The binder covers a largely hydrophobic, helical surface on an HTH MerR-type domain-containing protein from Bacillales.

Target: MYTIKQVSTLTRLSIDTIRYYEKIGLLPNIKRLPNKHRVFTQADMDRLQMITCMKKANLSLEEVKLYLGIAETSKMTPEMIAGMLQQKEKVKNQMAQLQTVLDFIDEKLAEGTWLKRKV

Starting binder, 92 residues: GIEKLFRALFRGAVRIFLALAKGDFEQARKELERALEEIEEIAENSPDPQERRLAREFYEELRKTGESGDYGAVFELLKKLMERLAPIILNN

Here is the predicted structure of the unmutated complex.
Amino acid sequence: MYTIKQVSTLTRLSIDTIRYYEKIGLLPNIKRLPNKHRVFTQADMDRLQMITCMKKANLSLEEVKLYLGIAETSKMTPEMIAGMLQQKEKVKNQMAQLQTVLDFIDEKLAEGTWLKRKV
Amino acid sequence: GIEKLFRALFRGAVRIFLALAKGDFEQARKELERALEEIEEIAENSPDPQERRLAREFYEELRKTGESGDYGAVFELLKKLMERLAPIILNN
């Protein structure tokens, strides 16, 4: 657990920069003590270090936001991701099958009846 | 510096993730090939010898991981490679 002053020292970011990153959503869910002072976790420190690294690499703030959002979404294992994509394809295939049945019904209604001989 | 390599890894990670999020494995394969081409160019042409060495190493790790067609594993490797570069960038 770290104070904002400790974070500033360890990251070499000004306190104002750290507050700005919180304000714009790069540091979500920073906890506060009963006296309202910010408390930073190790995960918050790791996040700040990656932000600082990306800025030093000349990535824009929008690129930083994009990566951090992707990195949080991708905490799933590769096997979990593959399983979700497989399930998505199964649902897509089921929807396509149902659409085929609907198209068949629409075709038969357009022909008048199932019982009518067209030939 | 090694910032070109870091940016190439970032682009690869984003592009591959977005392809996987759509379930588009052919696009993920193309984005891996694109990332490997960018990293190979860095390995050959960077003025920084450390960047050239890291790019060669990362190229082989990514190529090997991608051989199975497991682009989720490729995405995870790209994230880890960015993390490996972070201390070098932060200490410059």

Binder helix 1 runs along the target from M50 to S74, while helix 4 lies beside it and reaches Q49 and T52. Every structure and outcome here is computed, so binding is predicted rather than measured. Each variant changes the template, the best binder so far.

## Variant 1

F6W, F10Y and F17G alter binder rings resting on the target's M50/M54 patch, L59/Y67 and I70, respectively; G72V alters a residue without steady contact. According to the prediction, this variant binds far worse than the starting template. No reliable pose emerges. Tryptophan may crowd its site, while glycine removes packing and can weaken the helix.

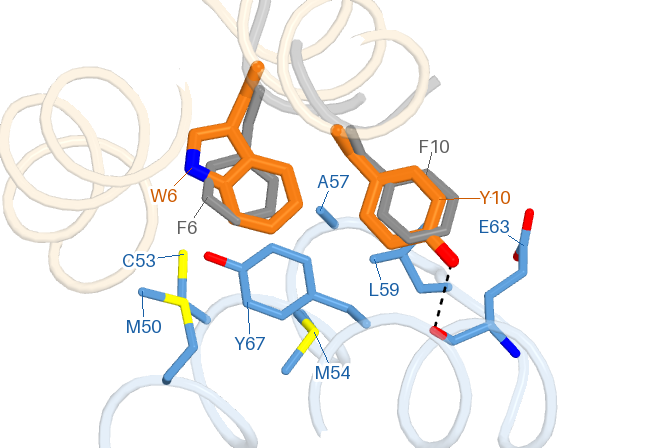
F6W and F10Y near target M50, M54, L59 and Y67, with old side chains gray, new ones orange and target residues blue. Dashes in these pictures mark polar contacts in a single prediction; the discussion ignores those that don't recur across predictions.

## Variant 2

E3L, F6L, R7S and E76K come together. Binder E3 and F6 touch target A57, R7 hydrogen-bonds to its backbone, and E76 grazes target S74. With these changes, the complex is expected to form far less readily. Its geometry is uncertain, but leucine probably fills less space than the ring, and serine lacks arginine's reach.

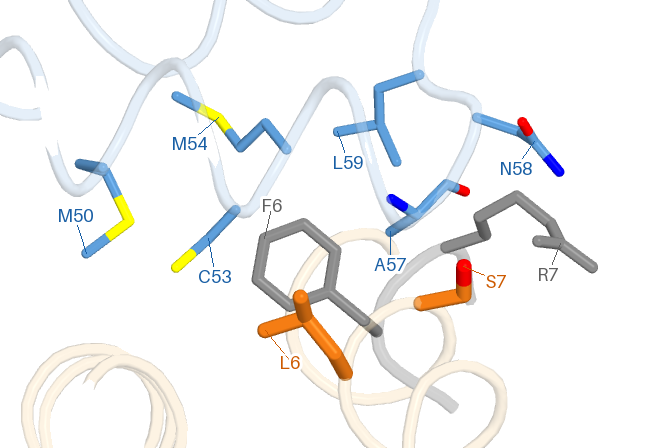
F6L and R7S near target M54, A57 and L59.

## Variant 3

F17Y adds a hydroxyl to the ring against target I70, T73 and S74; R29Q and S68T lie outside the contacts. The short version: better predicted binding, and all three enter the template. The pose shifts, Y17 keeps only I70, and binder A21 gains a backbone hydrogen bond to target T77. Tyrosine may suit this partly polar edge, though its effect is not isolated.

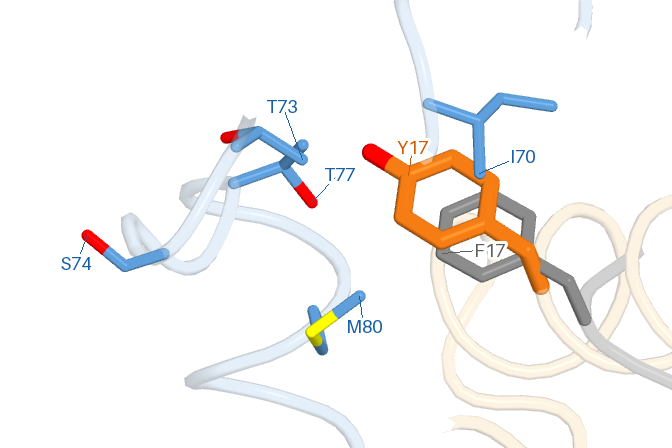
F17Y near target I70, T73, S74 and T77.

## Variant 4

R7P, L20D, F25K and F75L replace side chains that meet the target's A57 backbone, M80 (lightly), G83/M84/Q87 and I70, respectively. The prediction has this variant binding far worse than the template, with no dependable pose. Proline likely distorts helix 1, and the new charges face greasy methionines.

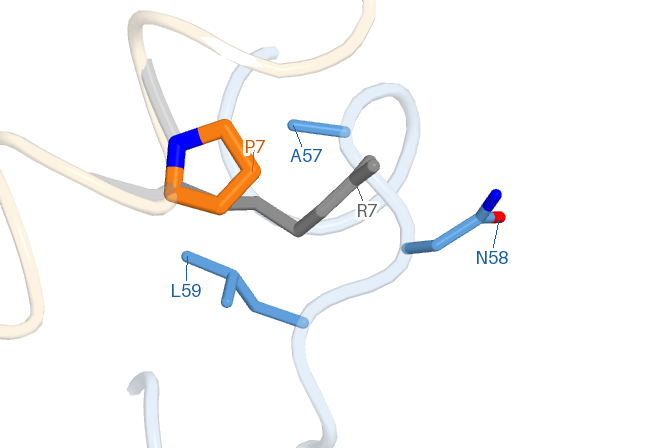
R7P, laid onto the earlier pose, near target A57, N58 and L59.

## Variant 5

A13S and L20F change residues grazing target Y67 and M80; I89M and L90M change those against target C53 and K56. This complex is expected to form less readily. F20 packs against target M80 and M84, but binder M90 loses target Q49 and the K56 backbone bond, which M89 now makes. Flexible methionines may seat the end of helix 4 less firmly.

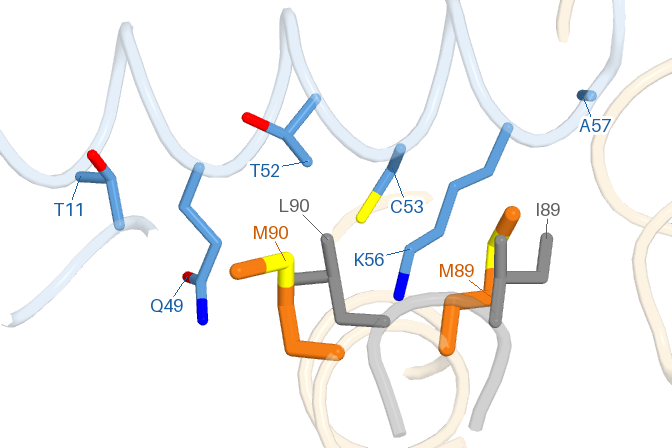
L90M and I89M near target Q49, T52, C53 and K56.

## Variant 6

F6H changes the ring on the target's M50/M54 patch, M82L a contact with target Y67, and E83R a residue brushing target M50. In short, binding is predicted to be far worse. No pose is trustworthy; histidine's polar ring is plausibly a poor match for this nonpolar patch.

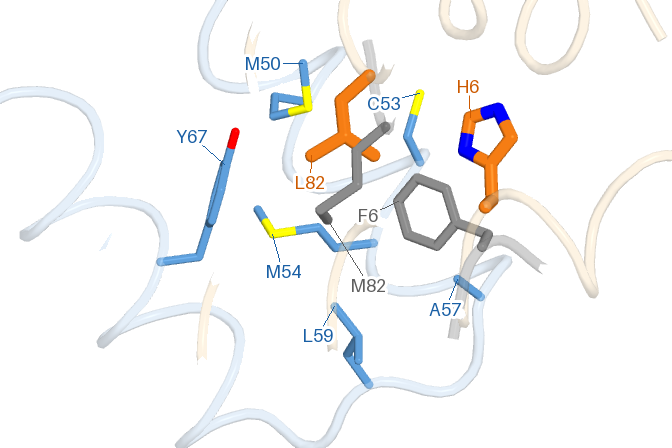
F6H and M82L near target M50, M54 and Y67.

## Variant 7

Y17M and F75W change the rings on target I70, L20M a light contact with target M80, and F25E the ring on target G83, M84 and Q87. Predicted binding falls far below the template's. W75 spreads across target Y67, I70, A71 and S74, but the pose shifts, M20 and E25 disengage, and the hydrogen bonds to target T77 and A71 vanish. The larger indole may displace the binder.

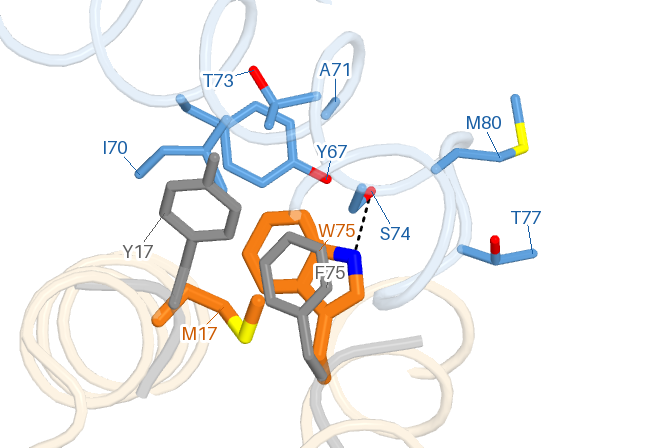
F75W and Y17M near target Y67, I70, A71 and S74.

## Variant 8

A21Q, F25L and K79Q alter contacts with target T77, G83/M84/Q87 and Y67/A71, respectively; R53K has no steady partner. The complex is predicted to form less readily. Binder L25 misses target M84, and both new glutamines merely graze the target. The lost packing and hydrogen bonds probably contribute.

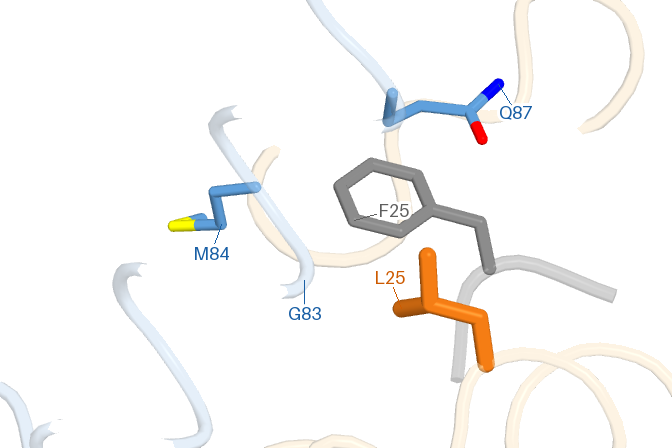
F25L near target G83, M84 and Q87.

## Variant 9

F10K replaces the ring against target M54, L59, E63 and Y67, while A21R and M82L alter contacts with target T77 and Y67. The upshot is that predicted binding is much weaker, without a credible pose. Despite the nearby target E63, this site probably needs a ring more than a positive charge.

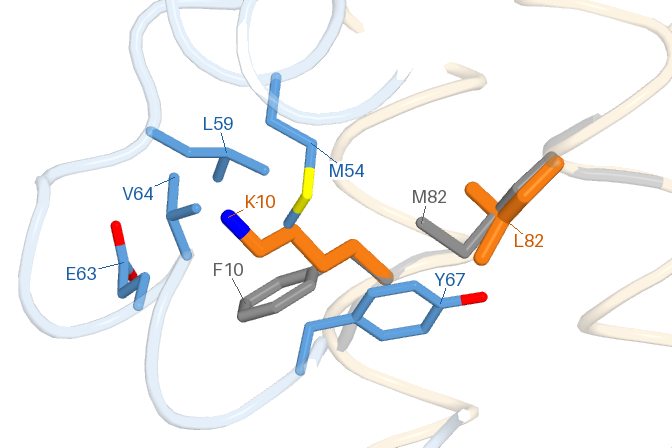
F10K and M82L, laid onto the earlier pose, near target L59, E63 and Y67.

## Variant 10

E3L changes a contact with target A57; A13G and L20F change slight contacts with target Y67 and M80. By the prediction, this variant binds about as well as the template, which stays. L3 adds target K56, F20 covers target M80 and M84, and binder R11 forms a salt bridge with target E63. Lost packing by binder F6, V14 and A86 may offset these gains.

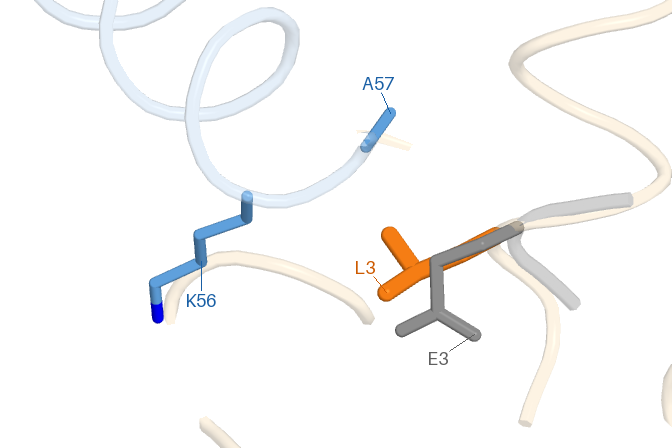
E3L near target K56 and A57.

## Variant 11

V14F, Y17V, F25T and A86V alter residues on target L66/I70, I70, G83/M84/Q87 and C53, respectively. The complex should form far less readily, by the prediction. V86 adds target Q49 and M50, but the pose shifts, F14 loses target I70, V17 barely reaches it and T25 disengages. Small branched residues seem poor substitutes for these rings.

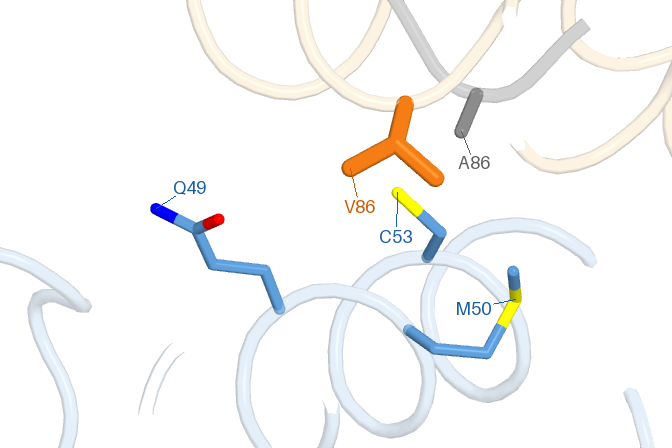
A86V near target Q49, M50 and C53.

## Variant 12

L20Q and A21G change residues by target M80 and T77; L90A trims the leucine on target Q49, T52 and C53. In brief, little or no change in binding is expected, and the template stands. The T77 bond and some binder F25 packing go, but A90 retains target T52, C53 and its backbone bond to K56. A full leucine seems dispensable here.

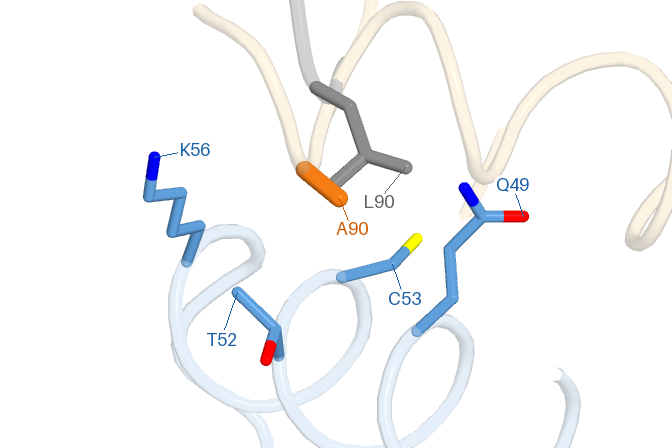
L90A near target Q49, T52, C53 and K56.

## Variant 13

Y17L and F25W change the rings on target I70 and M84; L90Y and N92Q change residues beside target K56. The variant is predicted to bind far worse than the template and has no convincing pose. Extra bulk at binder positions 25 and 90 may not fit, or the ring at 17 may be missed.

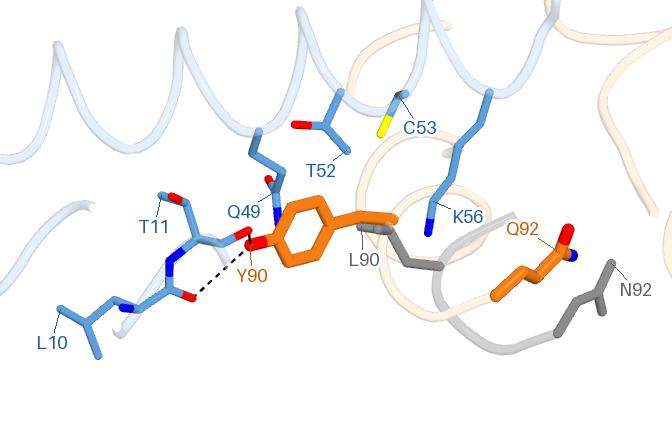
L90Y and N92Q near target T52, C53 and K56.

## Variant 14

R7Y and F10M replace neighbors on target L59, and E83I a residue grazing target M50. Complex formation is expected to be much less favorable. Y7 trades the target A57 backbone bond for one to E63, M10 loses target M54, and I83 still only grazes M50. These modest differences do not fully explain so large a drop.

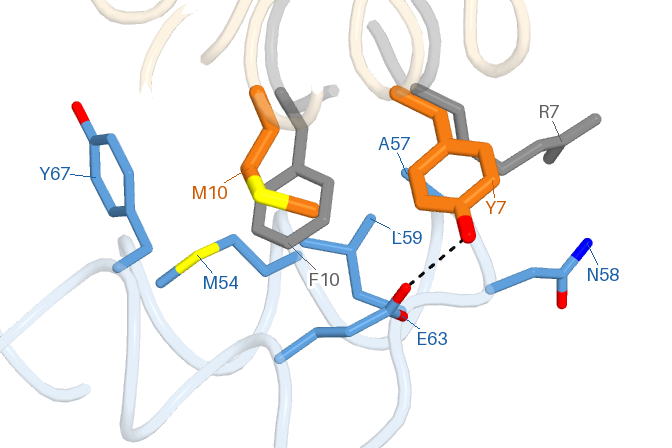
F10M and R7Y near target M54, A57, L59 and E63.

## Variant 15

R7Y and F10P alter the same pair on target L59, while F25M and A86Q alter contacts with target M84 and C53. Put briefly, computed binding is far worse. No pose is reliable; proline probably both disrupts helix 1 and vacates the ring's site.

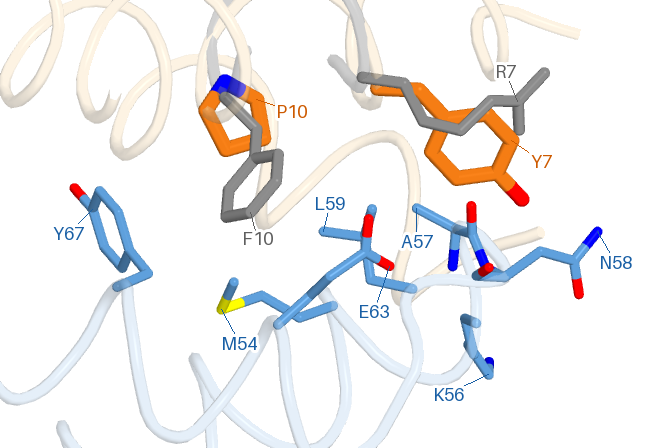
F10P and R7Y, laid onto the earlier pose, near target M54, L59 and Y67.

## Variant 16

Y17Q and F75Y change the rings on target I70, F25P the ring on target M84, and L90Q a contact with target C53. The prediction puts binding far below the template's, with the pose unresolved. Added polarity around I70 and a proline in helix 2 are both plausible causes.

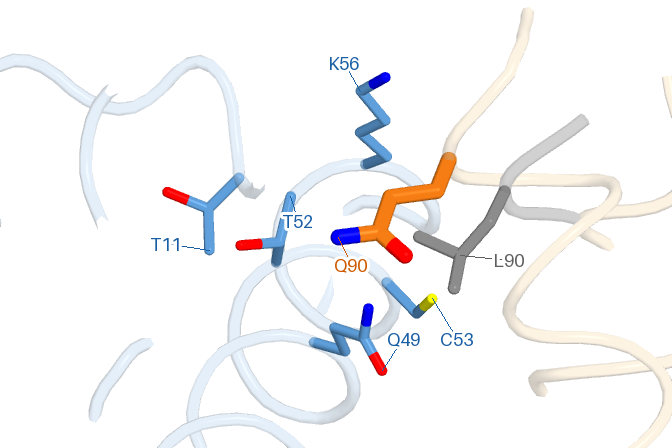
L90Q near target Q49, T52, C53 and K56.

## Variant 17

F6M and F10Y change the rings flanking target M54, A21E the residue bonded to target T77, and K4R one without steady contact. This complex is expected to form less readily. Binder M6 holds only target A57, whereas Y10 keeps its packing and bonds to the target E63 backbone, and E21 keeps T77. Losing the ring at 6 is the likeliest cost.

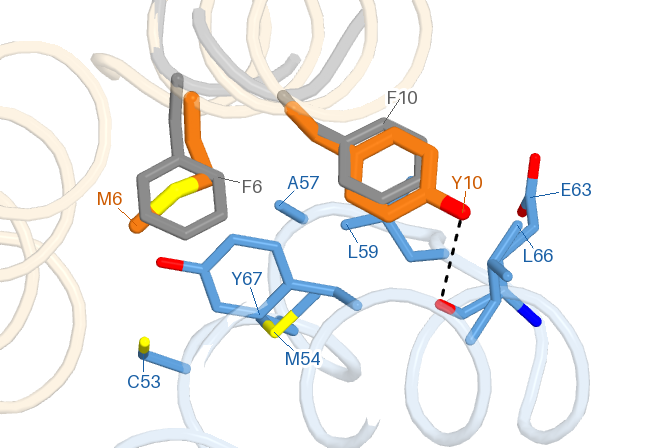
F10Y and F6M near target M54, A57, E63 and Y67.

## Variant 18

A21E, at the backbone bond to target T77, comes with K4E, D70N and G72I, at positions lacking steady contact. The short version: binding is predicted to improve, and all four join the template. E21 preserves the bond and I72 packs against target M84, though binder F6 slips off target L59. Isoleucine may help by extending the hydrophobic contact and steadying helix 4, but no change is isolated.

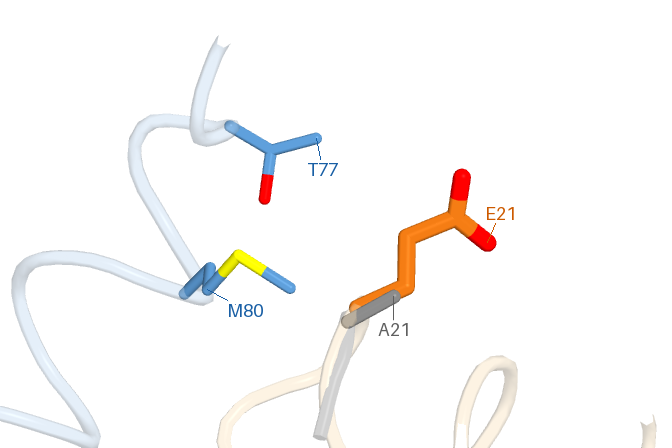
A21E near target T77 and M80.

## Variant 19

F6E, F25M and L90V alter residues on the target's M50/M54 patch, M84 and C53, respectively. According to the prediction, this variant binds far worse than the template. No dependable pose remains, probably in part because a carboxylate is costly to bury among methionines.

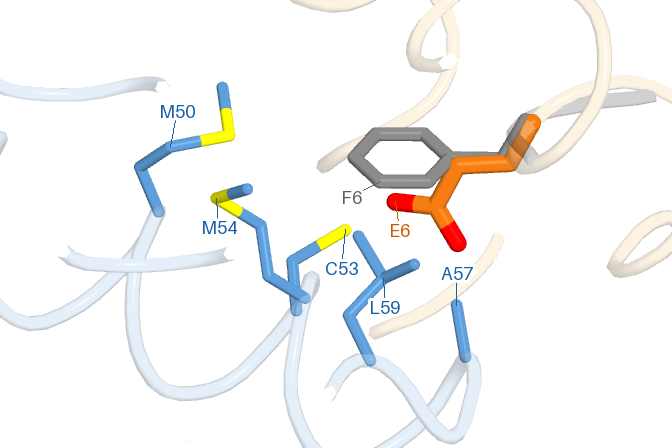
F6E, laid onto the earlier pose, near target M50, C53 and M54.

## What the target wants

Variant 18 is the best overall, with a confident modelled interface and far better predicted binding than the start. It carries K4E, F17Y, A21E, R29Q, S68T, D70N and G72I.

Final binder: GIEELFRALFRGAVRIYLALEKGDFEQAQKELERALEEIEEIAENSPDPQERRLAREFYEELRKTGETGNYIAVFELLKKLMERLAPIILNN

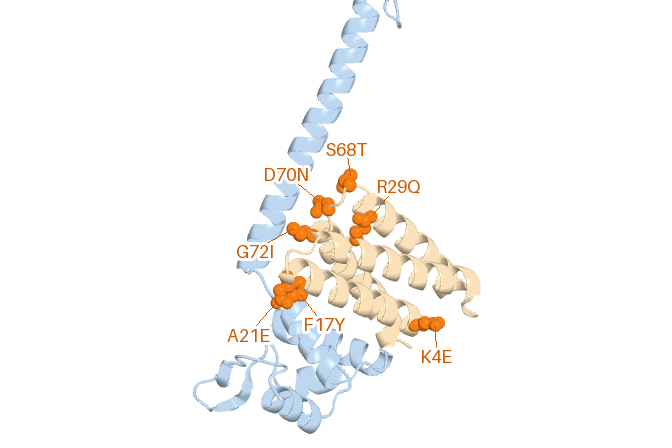
The final complex, with the target pale blue, the binder pale orange and side chains that differ from the start as orange spheres.

The predictions favor aromatic rings along the binder: F6 on target M50, C53 and M54, F10 between target L59 and Y67, Y17 and F75 on target I70, and F25 by target M84, where binder I72 adds nonpolar packing. They also favor the long side chains of binder R7 and K79, which reach the target backbone at A57 and A71. Binder position 21 bonds through its backbone and accepts alanine or glutamate; 90 accepts leucine or alanine, and 3, 13 and 20 appear tolerant.

Since changes always came in groups, these preferences are inferences. The predictions argue against charges at the ring positions, prolines within the helices, and either shrinking the rings or enlarging them to tryptophan.